# Substitutions in a minibinder against heme oxygenase

The target is a biliverdin-producing heme oxygenase from Alphaproteobacteria.

Target sequence: MQLLQALREATTPLHEQLDLTVSEHPISTRLGYSRFLHMHASVIPAAESWLIERPEFQTLPDASERLRGKQLKEDLDAFDMSPPSQASMSFLNDDSSVAGICYVLEGSRLGAAHLSSLLKNSGSEYPTAFLRHGRERSLWKSYLTWLGKQDFSPTATETAAQSARLLFEVYLKVLQEHDHNRKLAFGTS

Starting binder sequence: MKNKFFFFFYLYLFFEVWDILKEKAKENGDDDDDEVDKTMDKLYDLAEGGNFEELEKQIKEIKK

Here is the predicted structure of the unmutated complex.
Amino acid sequence: MQLLQALREATTPLHEQLDLTVSEHPISTRLGYSRFLHMHASVIPAAESWLIERPEFQTLPDASERLRGKQLKEDLDAFDMSPPSQASMSFLNDDSSVAGICYVLEGSRLGAAHLSSLLKNSGSEYPTAFLRHGRERSLWKSYLTWLGKQDFSPTATETAAQSARLLFEVYLKVLQEHDHNRKLAFGTS
Amino acid sequence: MKNKFFFFFYLYLFFEVWDILKEKAKENGDDDDDEVDKTMDKLYDLAEGGNFEELEKQIKEIKK
């Protein structure tokens, strides 16, 4: 309870900012979807590379099944995109929180289901292996159950909240960098 | 806000609904977290099944 509440409070203003920034280019458009895929493909593989080396990650139910880097690669290939440069994860170290990082990655699954439905309803034929990953596996629910079994100290709770917050900030930076680079390309063209 | 392409919005919408359900149960003298959990499970299943029209209807009813 206290751990989940701390994660919620630490990330509420950042998730709002991230969602508003993402929505500036509707994902039902080629520009919006390529930007969306680029964002996740810049962040998720690097975060997952850190996660798979953490013993704590292996205690999640279905831990290996939670990884989505493969689905992102499939979608990039199908959308004729090159893999992007990976975002810096320099904030991640041996003391960073698996619970915090997974909160961000697993917490997006409901939104992924919604965006997949939205793309289908818009008539877009975009590749959606990433958005559909884990459907019917109840991965978010099992993460919440796992989170509720954690007995975190106040310091560990603060570290989890900080890890989640910092990962959201990486997402925001990736979008800002992408938008800046796109703006430069159009301004020179 | 409801026309925006939110990736994390539904997570926080579900937290809001969860808080509302717990408060309503507390106000009615109910201590049964199982009923709140069953309701949340139904909402999760609707989202995972892509039934967002029905999901939004049920959330609106809960917020009344």

Every structure and binding outcome here comes from prediction, and none has been measured.

## Trial 1: F6Y, Y10R, F15I

Binder F6, in the N-terminal loop, rests against target D19. In binder helix 1, Y10 contacts target L110 and H114, while F15 lies against target L4, R8, Y103 and W140.

These substitutions are a predicted loss for binding. The pose shifts: Y6 moves to target H114, R10 only grazes target H15, and I15 loses target R8 and W140. Weaker nonpolar packing along helix 1 may be responsible. The starting design remains the parent sequence, on which the next trial builds.

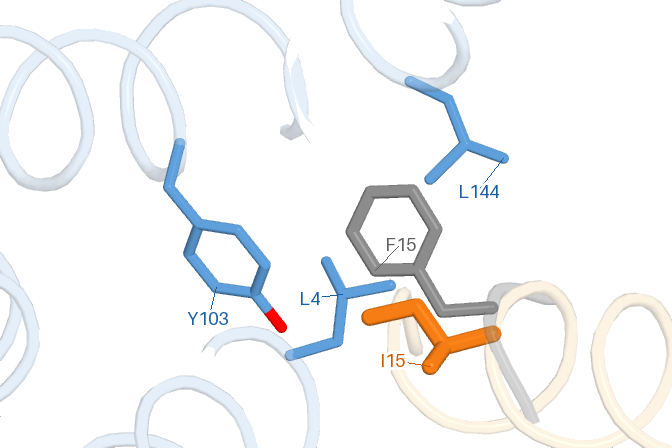
F15I near target L4, Y103 and L144, with the old binder laid onto the new pose (old side chain gray, new orange, target residues blue). Here and below, any dashes link polar atoms that lie close in one sampled model; some don't hold up in repeat predictions, and the text doesn't count them.

## Trial 2: F6R, L11A, Y12W, F15M

Alongside F6 and F15, this trial changes two more helix 1 residues. L11 touches target G107 and W140, and Y12 hydrogen-bonds to target T11 and Y103.

The modeled complex suggests that these substitutions loosen binding relative to the parent sequence, which is kept. R6 makes only glancing contacts, and W12 hydrogen-bonds to target T12 instead. Neither A11 nor M15 reaches target W140, a plausible source of the loss.

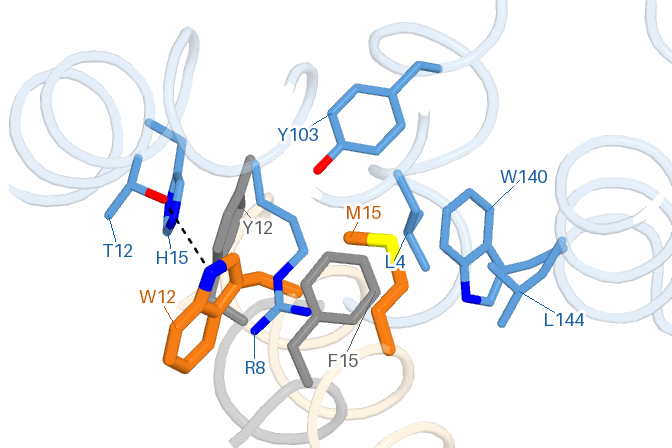
F15M and Y12W, with target L4, R8, T12, H15, Y103, W140 and L144.

## Trial 3: F7I, A47V

Loop residue F7 sits among target F36, H40, S108, G111, A112, L115 and F130, its backbone hydrogen-bonded to target D19. A47, in helix 2, just brushes target L110 and A113.

With both substitutions in place, the binder is predicted to outbind the parent sequence by a wide margin, and it becomes the new parent. I7 keeps the backbone bond and contacts target V22, F36 and S108, while V47 settles against target L110. Isoleucine may fit this pocket more easily, and valine adds nonpolar surface, but their contributions cannot be separated.

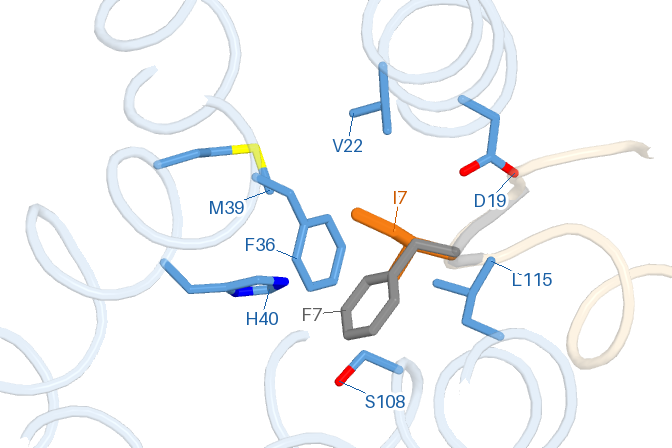
F7I, with target D19, V22, F36, M39, H40, S108 and L115.

## Trial 4: I7K, F8N

I7 occupies the pocket by target F36. F8, at the start of helix 1, nestles among target H15, L18, G107, S108 and F168.

The predicted result is much poorer binding, so the parent sequence stands. K7 contacts only target H40. N8 hydrogen-bonds to target H15 and D19 but leaves L18 and F168. The new bonds probably cannot repay the loss of buried hydrophobic surface.

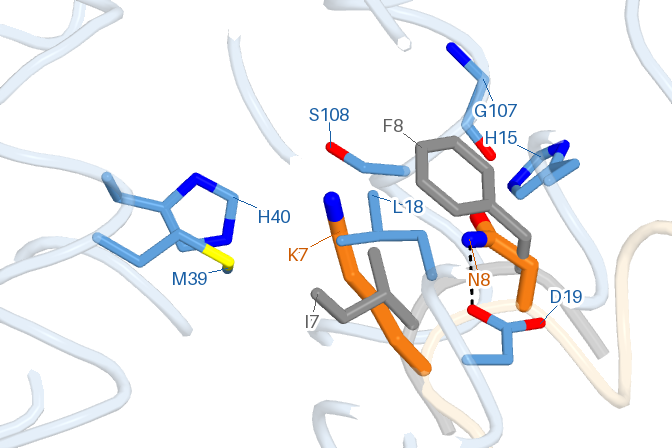
I7K and F8N, with target H15, L18, D19, M39, H40, G107 and S108.

## Trial 5: K4R, D19G, D41S, Y44F

Loop residue K4 skims target H114, L115 and L118. Binder D19 (helix 1) and D41 (helix 2) form salt bridges with target R8 and K141, respectively. Y44, also in helix 2, contacts target L110, W140 and K141 and hydrogen-bonds to W140.

This set is a large predicted loss for binding and is dropped. R4 finds target L20, but both salt bridges disappear, with S41 keeping only a hydrogen bond to K141. F44 loses L110 and the bond to W140. These polar losses may add up, and glycine can also destabilize a helix.

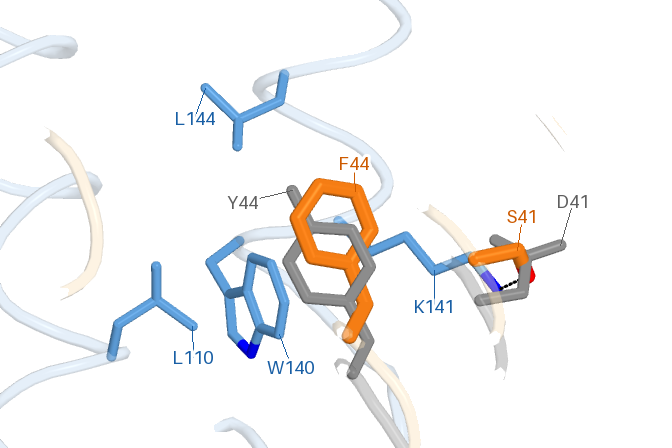
Y44F and D41S, with target L110, W140, K141 and L144.

## Trial 6: Y10I, F15N, D41S

Binder Y10 lies against target L110 and H114, F15 covers the patch around target Y103 and W140, and D41 pairs with target K141.

The model suggests that these substitutions greatly loosen binding, so none is kept. I10 preserves its neighbors, and binder D45 takes over the salt bridge to K141. N15 hydrogen-bonds to target R8 but abandons L4, Y103 and W140, making it the likeliest cause.

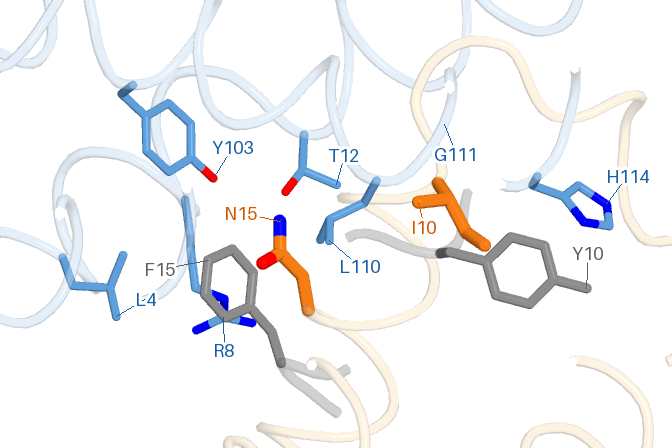
F15N and Y10I, with target L4, R8, T12, Y103, L110, G111 and H114.

## Trial 7: F5Y, F6L, F8E, F15Y

Loop residue F5 contacts target P26, I27, S28, L115 and L118, and F6 touches target D19 and S23. F8 and F15 fill their hydrophobic sites.

So modified, the binder is predicted to underperform the parent sequence badly, and it is set aside. The pose shifts, and Y5 and L6 largely disengage. E8 retains only target H15, while Y15 slides toward target L144, L147 and G148. A carboxylate probably suits the nonpolar site of F8 poorly.

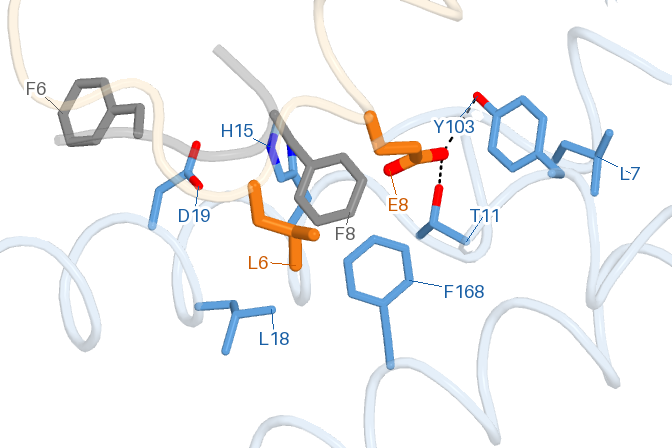
F8E and F6L, with target L7, T11, H15, L18, D19, Y103 and F168.

## Trial 8: F8P, L11S, F14M, F15S

These residues form the hydrophobic face of helix 1. F8 reaches target L18 and F168, L11 and F15 share target W140, and F14 touches target L110.

The prediction is far poorer binding, and the parent sequence is retained. The variant cannot be placed reliably on the target, so its contacts are unknown. Stripping so much hydrophobic bulk from one face is a plausible explanation.

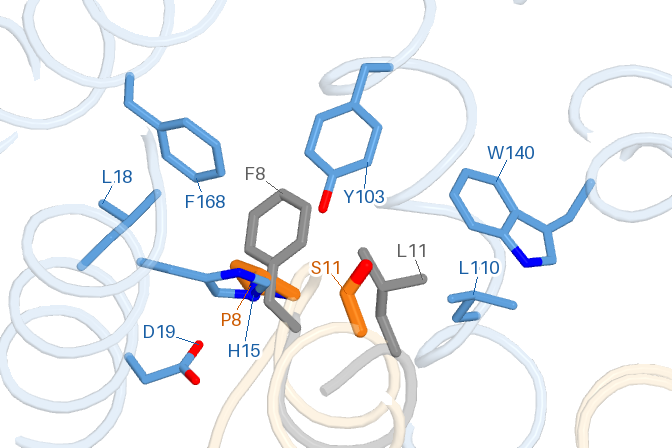
F8P and L11S, with target H15, L18, D19, Y103, L110, W140 and F168.

## Trial 9: F6A, F15N

Binder F6 rests on target D19 and S23, and F15 spans target L4, R8, Y103 and W140.

The pair is a large predicted loss for binding and is discarded. A6 still touches target D19. N15 hydrogen-bonds to target R8 and Y103 but loses L4 and W140, and binder F5 leaves target P26 and I27. As in trial 6, a small amide seems a poor replacement for the ring at position 15.

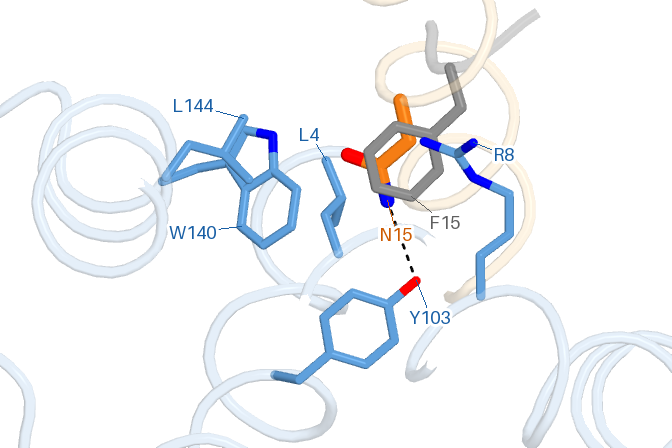
F15N, with target L4, R8, Y103, W140 and L144.

## Trial 10: F5W, F6Y, Y12W

In this parent, F5 lies by target P26, I27 and L118, F6 by target D19 and S23, and Y12 against target H15.

The modeled complex suggests looser binding, so the parent sequence stays. W5 keeps most of its neighbors, Y6 makes only faint contacts, and W12 reaches target R8, T12 and Y103. The added bulk may explain a shift in pose that separates binder I7 from target S108 and binder Y10 from target L110.

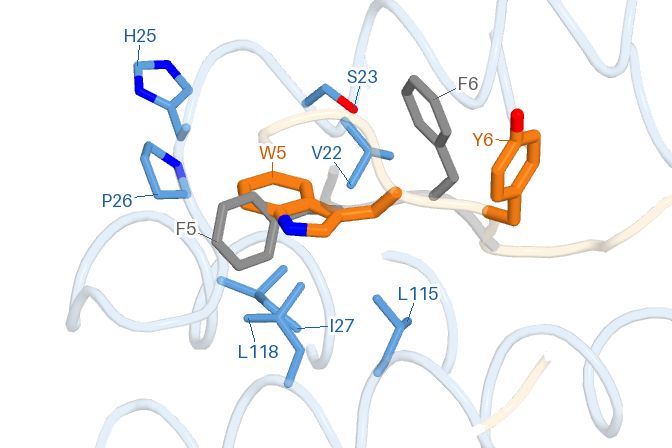
F5W and F6Y, with target V22, S23, H25, P26, I27, L115 and L118.

## Trial 11: N3F, F6D, F9Y, G49S

Binder N3 (loop) and G49 (helix 2) have no stable target contacts. F6 touches target D19 and S23, and F9, in helix 1, bonds to target D19 through its backbone.

With these substitutions, the binder is expected to outbind the parent sequence, and all four are carried forward. D6 hydrogen-bonds to target H15, although it sits near the like charge of target D19. F3 and Y9 only graze the target, and S49 stays clear. Binder I7 loses its backbone bond but gains target H40, A112 and L115. Better seating of I7 may help, though the contacts give no clear explanation.

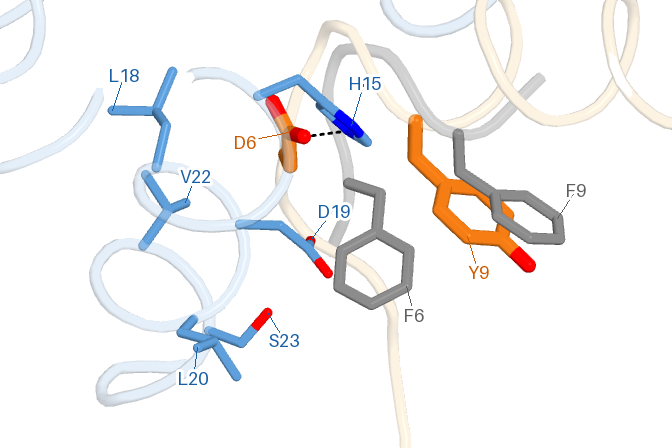
F6D and F9Y, with target H15, L18, D19, L20, V22 and S23.

## Trial 12: K4P, F5I, L11W, F52Y

Binder K4 skims target S23, H114 and L115, and F5 contacts target S23, P26 and I27. L11 meets target Y103, G107 and W140. F52, in helix 3, lies against target A113, H114 and S117.

The computed outcome is much poorer binding, leaving the parent sequence unchanged. I5 largely disengages, yet P4, W11 and Y52 all gain hydrogen bonds, and W11 extends to target Y143 and L144. Tryptophan may crowd its site, but the contacts alone do not account for the loss.

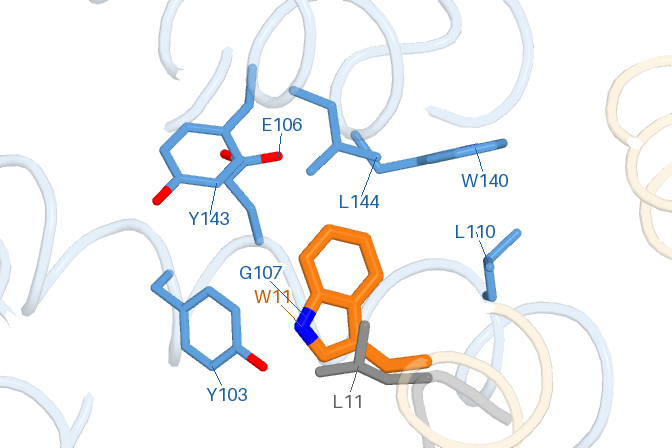
L11W, with target Y103, E106, G107, L110, W140, Y143 and L144.

## Trial 13: F5P, Y10M, Y12R

Binder F5 lies by target S23, P26 and I27, and Y10 by target L110, G111 and H114. Y12 hydrogen-bonds to target T11 and Y103.

These substitutions are a predicted gain for binding and enter the parent sequence. P5 makes little contact, and M10 keeps target L110 and H114. R12 lies against target E16 and forms a salt bridge with target D19. Matching this acidic patch with a positive charge plausibly helps, although R12 is not tested alone.

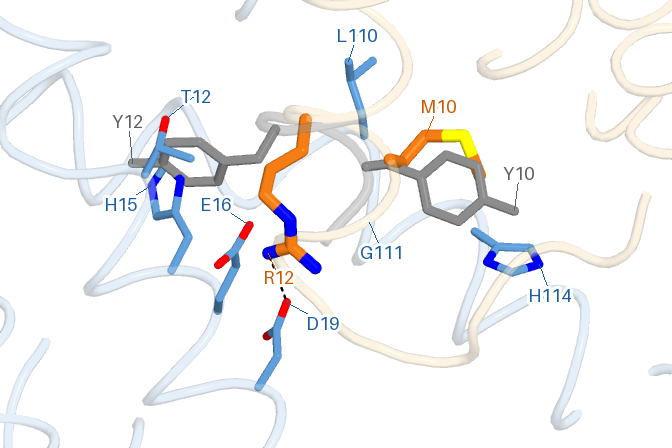
Y12R and Y10M, with target T12, H15, E16, D19, L110, G111 and H114.

## Trial 14: P5G, F8W, F15N, E48Q

Binder P5 brushes target H114, L115 and L118, while F8 and F15 hold their hydrophobic sites. E48, in helix 2, touches target E136 and hydrogen-bonds to target S138.

The model suggests that this set loosens binding, and it is not adopted. G5 makes only light contacts, and Q48 keeps a bond to S138. W8 reaches further, to target H40, V104 and Y171. N15 again loses target L4 and W140, which may outweigh any benefit from W8.

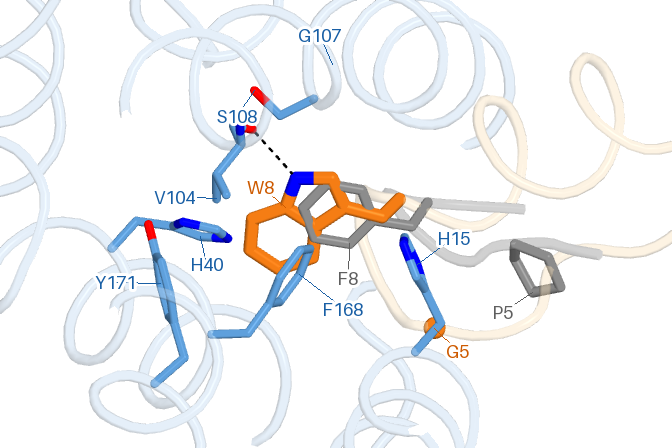
F8W and P5G, with target H15, H40, V104, G107, S108, F168 and Y171.

## Trial 15: I7K, F8Y, F15W, D45Y

Binder I7 contacts target F36, S108, A112 and L115. F8 lies by target L18 and F168, and F15 by target Y103 and W140. D45, in helix 2, only grazes target K141.

This binder is predicted to fall far short of the parent sequence, which is kept. The model finds no dependable binding arrangement. Lysine in the nonpolar pocket is suspect, as in trial 4, but the larger rings could also contribute.

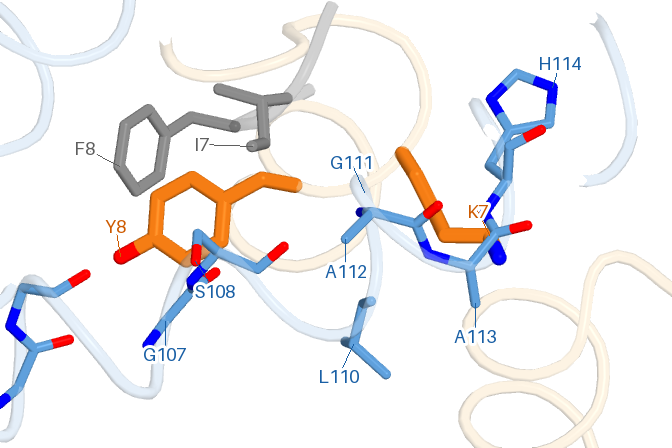
F8Y and I7K, with the variant laid onto the earlier design's pose, beside target Y103, V104, G107, S108, L110 and H114.

## What the target wants from a binder

The best design comes from trial 13 and carries N3F, F5P, F6D, F7I, F9Y, Y10M, Y12R, A47V and G49S. Its interface is modeled with confidence, and it is predicted to bind far better than the starting design.

Final binder sequence: MKFKPDIFYMLRLFFEVWDILKEKAKENGDDDDDEVDKTMDKLYDLVESGNFEELEKQIKEIKK

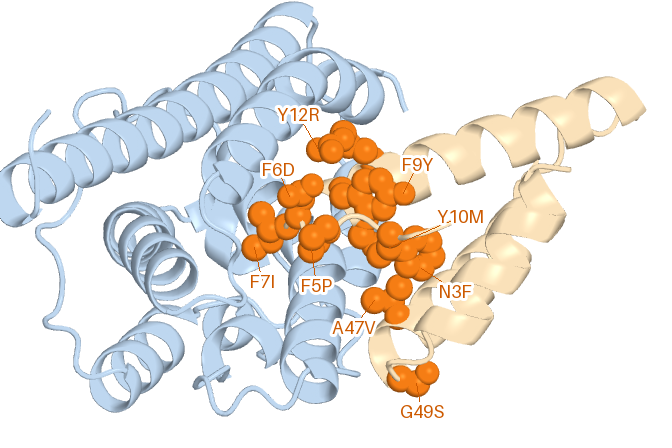
The final complex, with the target pale blue, the binder pale orange and side chains that differ from the start as orange spheres.

The predictions favor a hydrophobic core: binder I7 by target F36, F8 by target L18 and F168, and L11 and F15 against target W140. Binder M10, F14, Y44 and V47 gather around target L110, while F52 covers target A113, H114 and S117.

Around this core, they favor complementary polar groups: binder R12 with target D19, binder D19 with target R8, and binder E48 with target S138. The backbone of binder residues 7 to 9 also bonds to target D19. Binder positions 5 and 6 can do without aromatic rings.

The predictions argue against charged or small polar residues at binder positions 7, 8, 11 and 15, even when they add hydrogen bonds. Every trial that replaces F8, L11 or F15 is predicted to bind worse, including those with larger rings. Because substitutions always come in groups, these preferences remain inferences.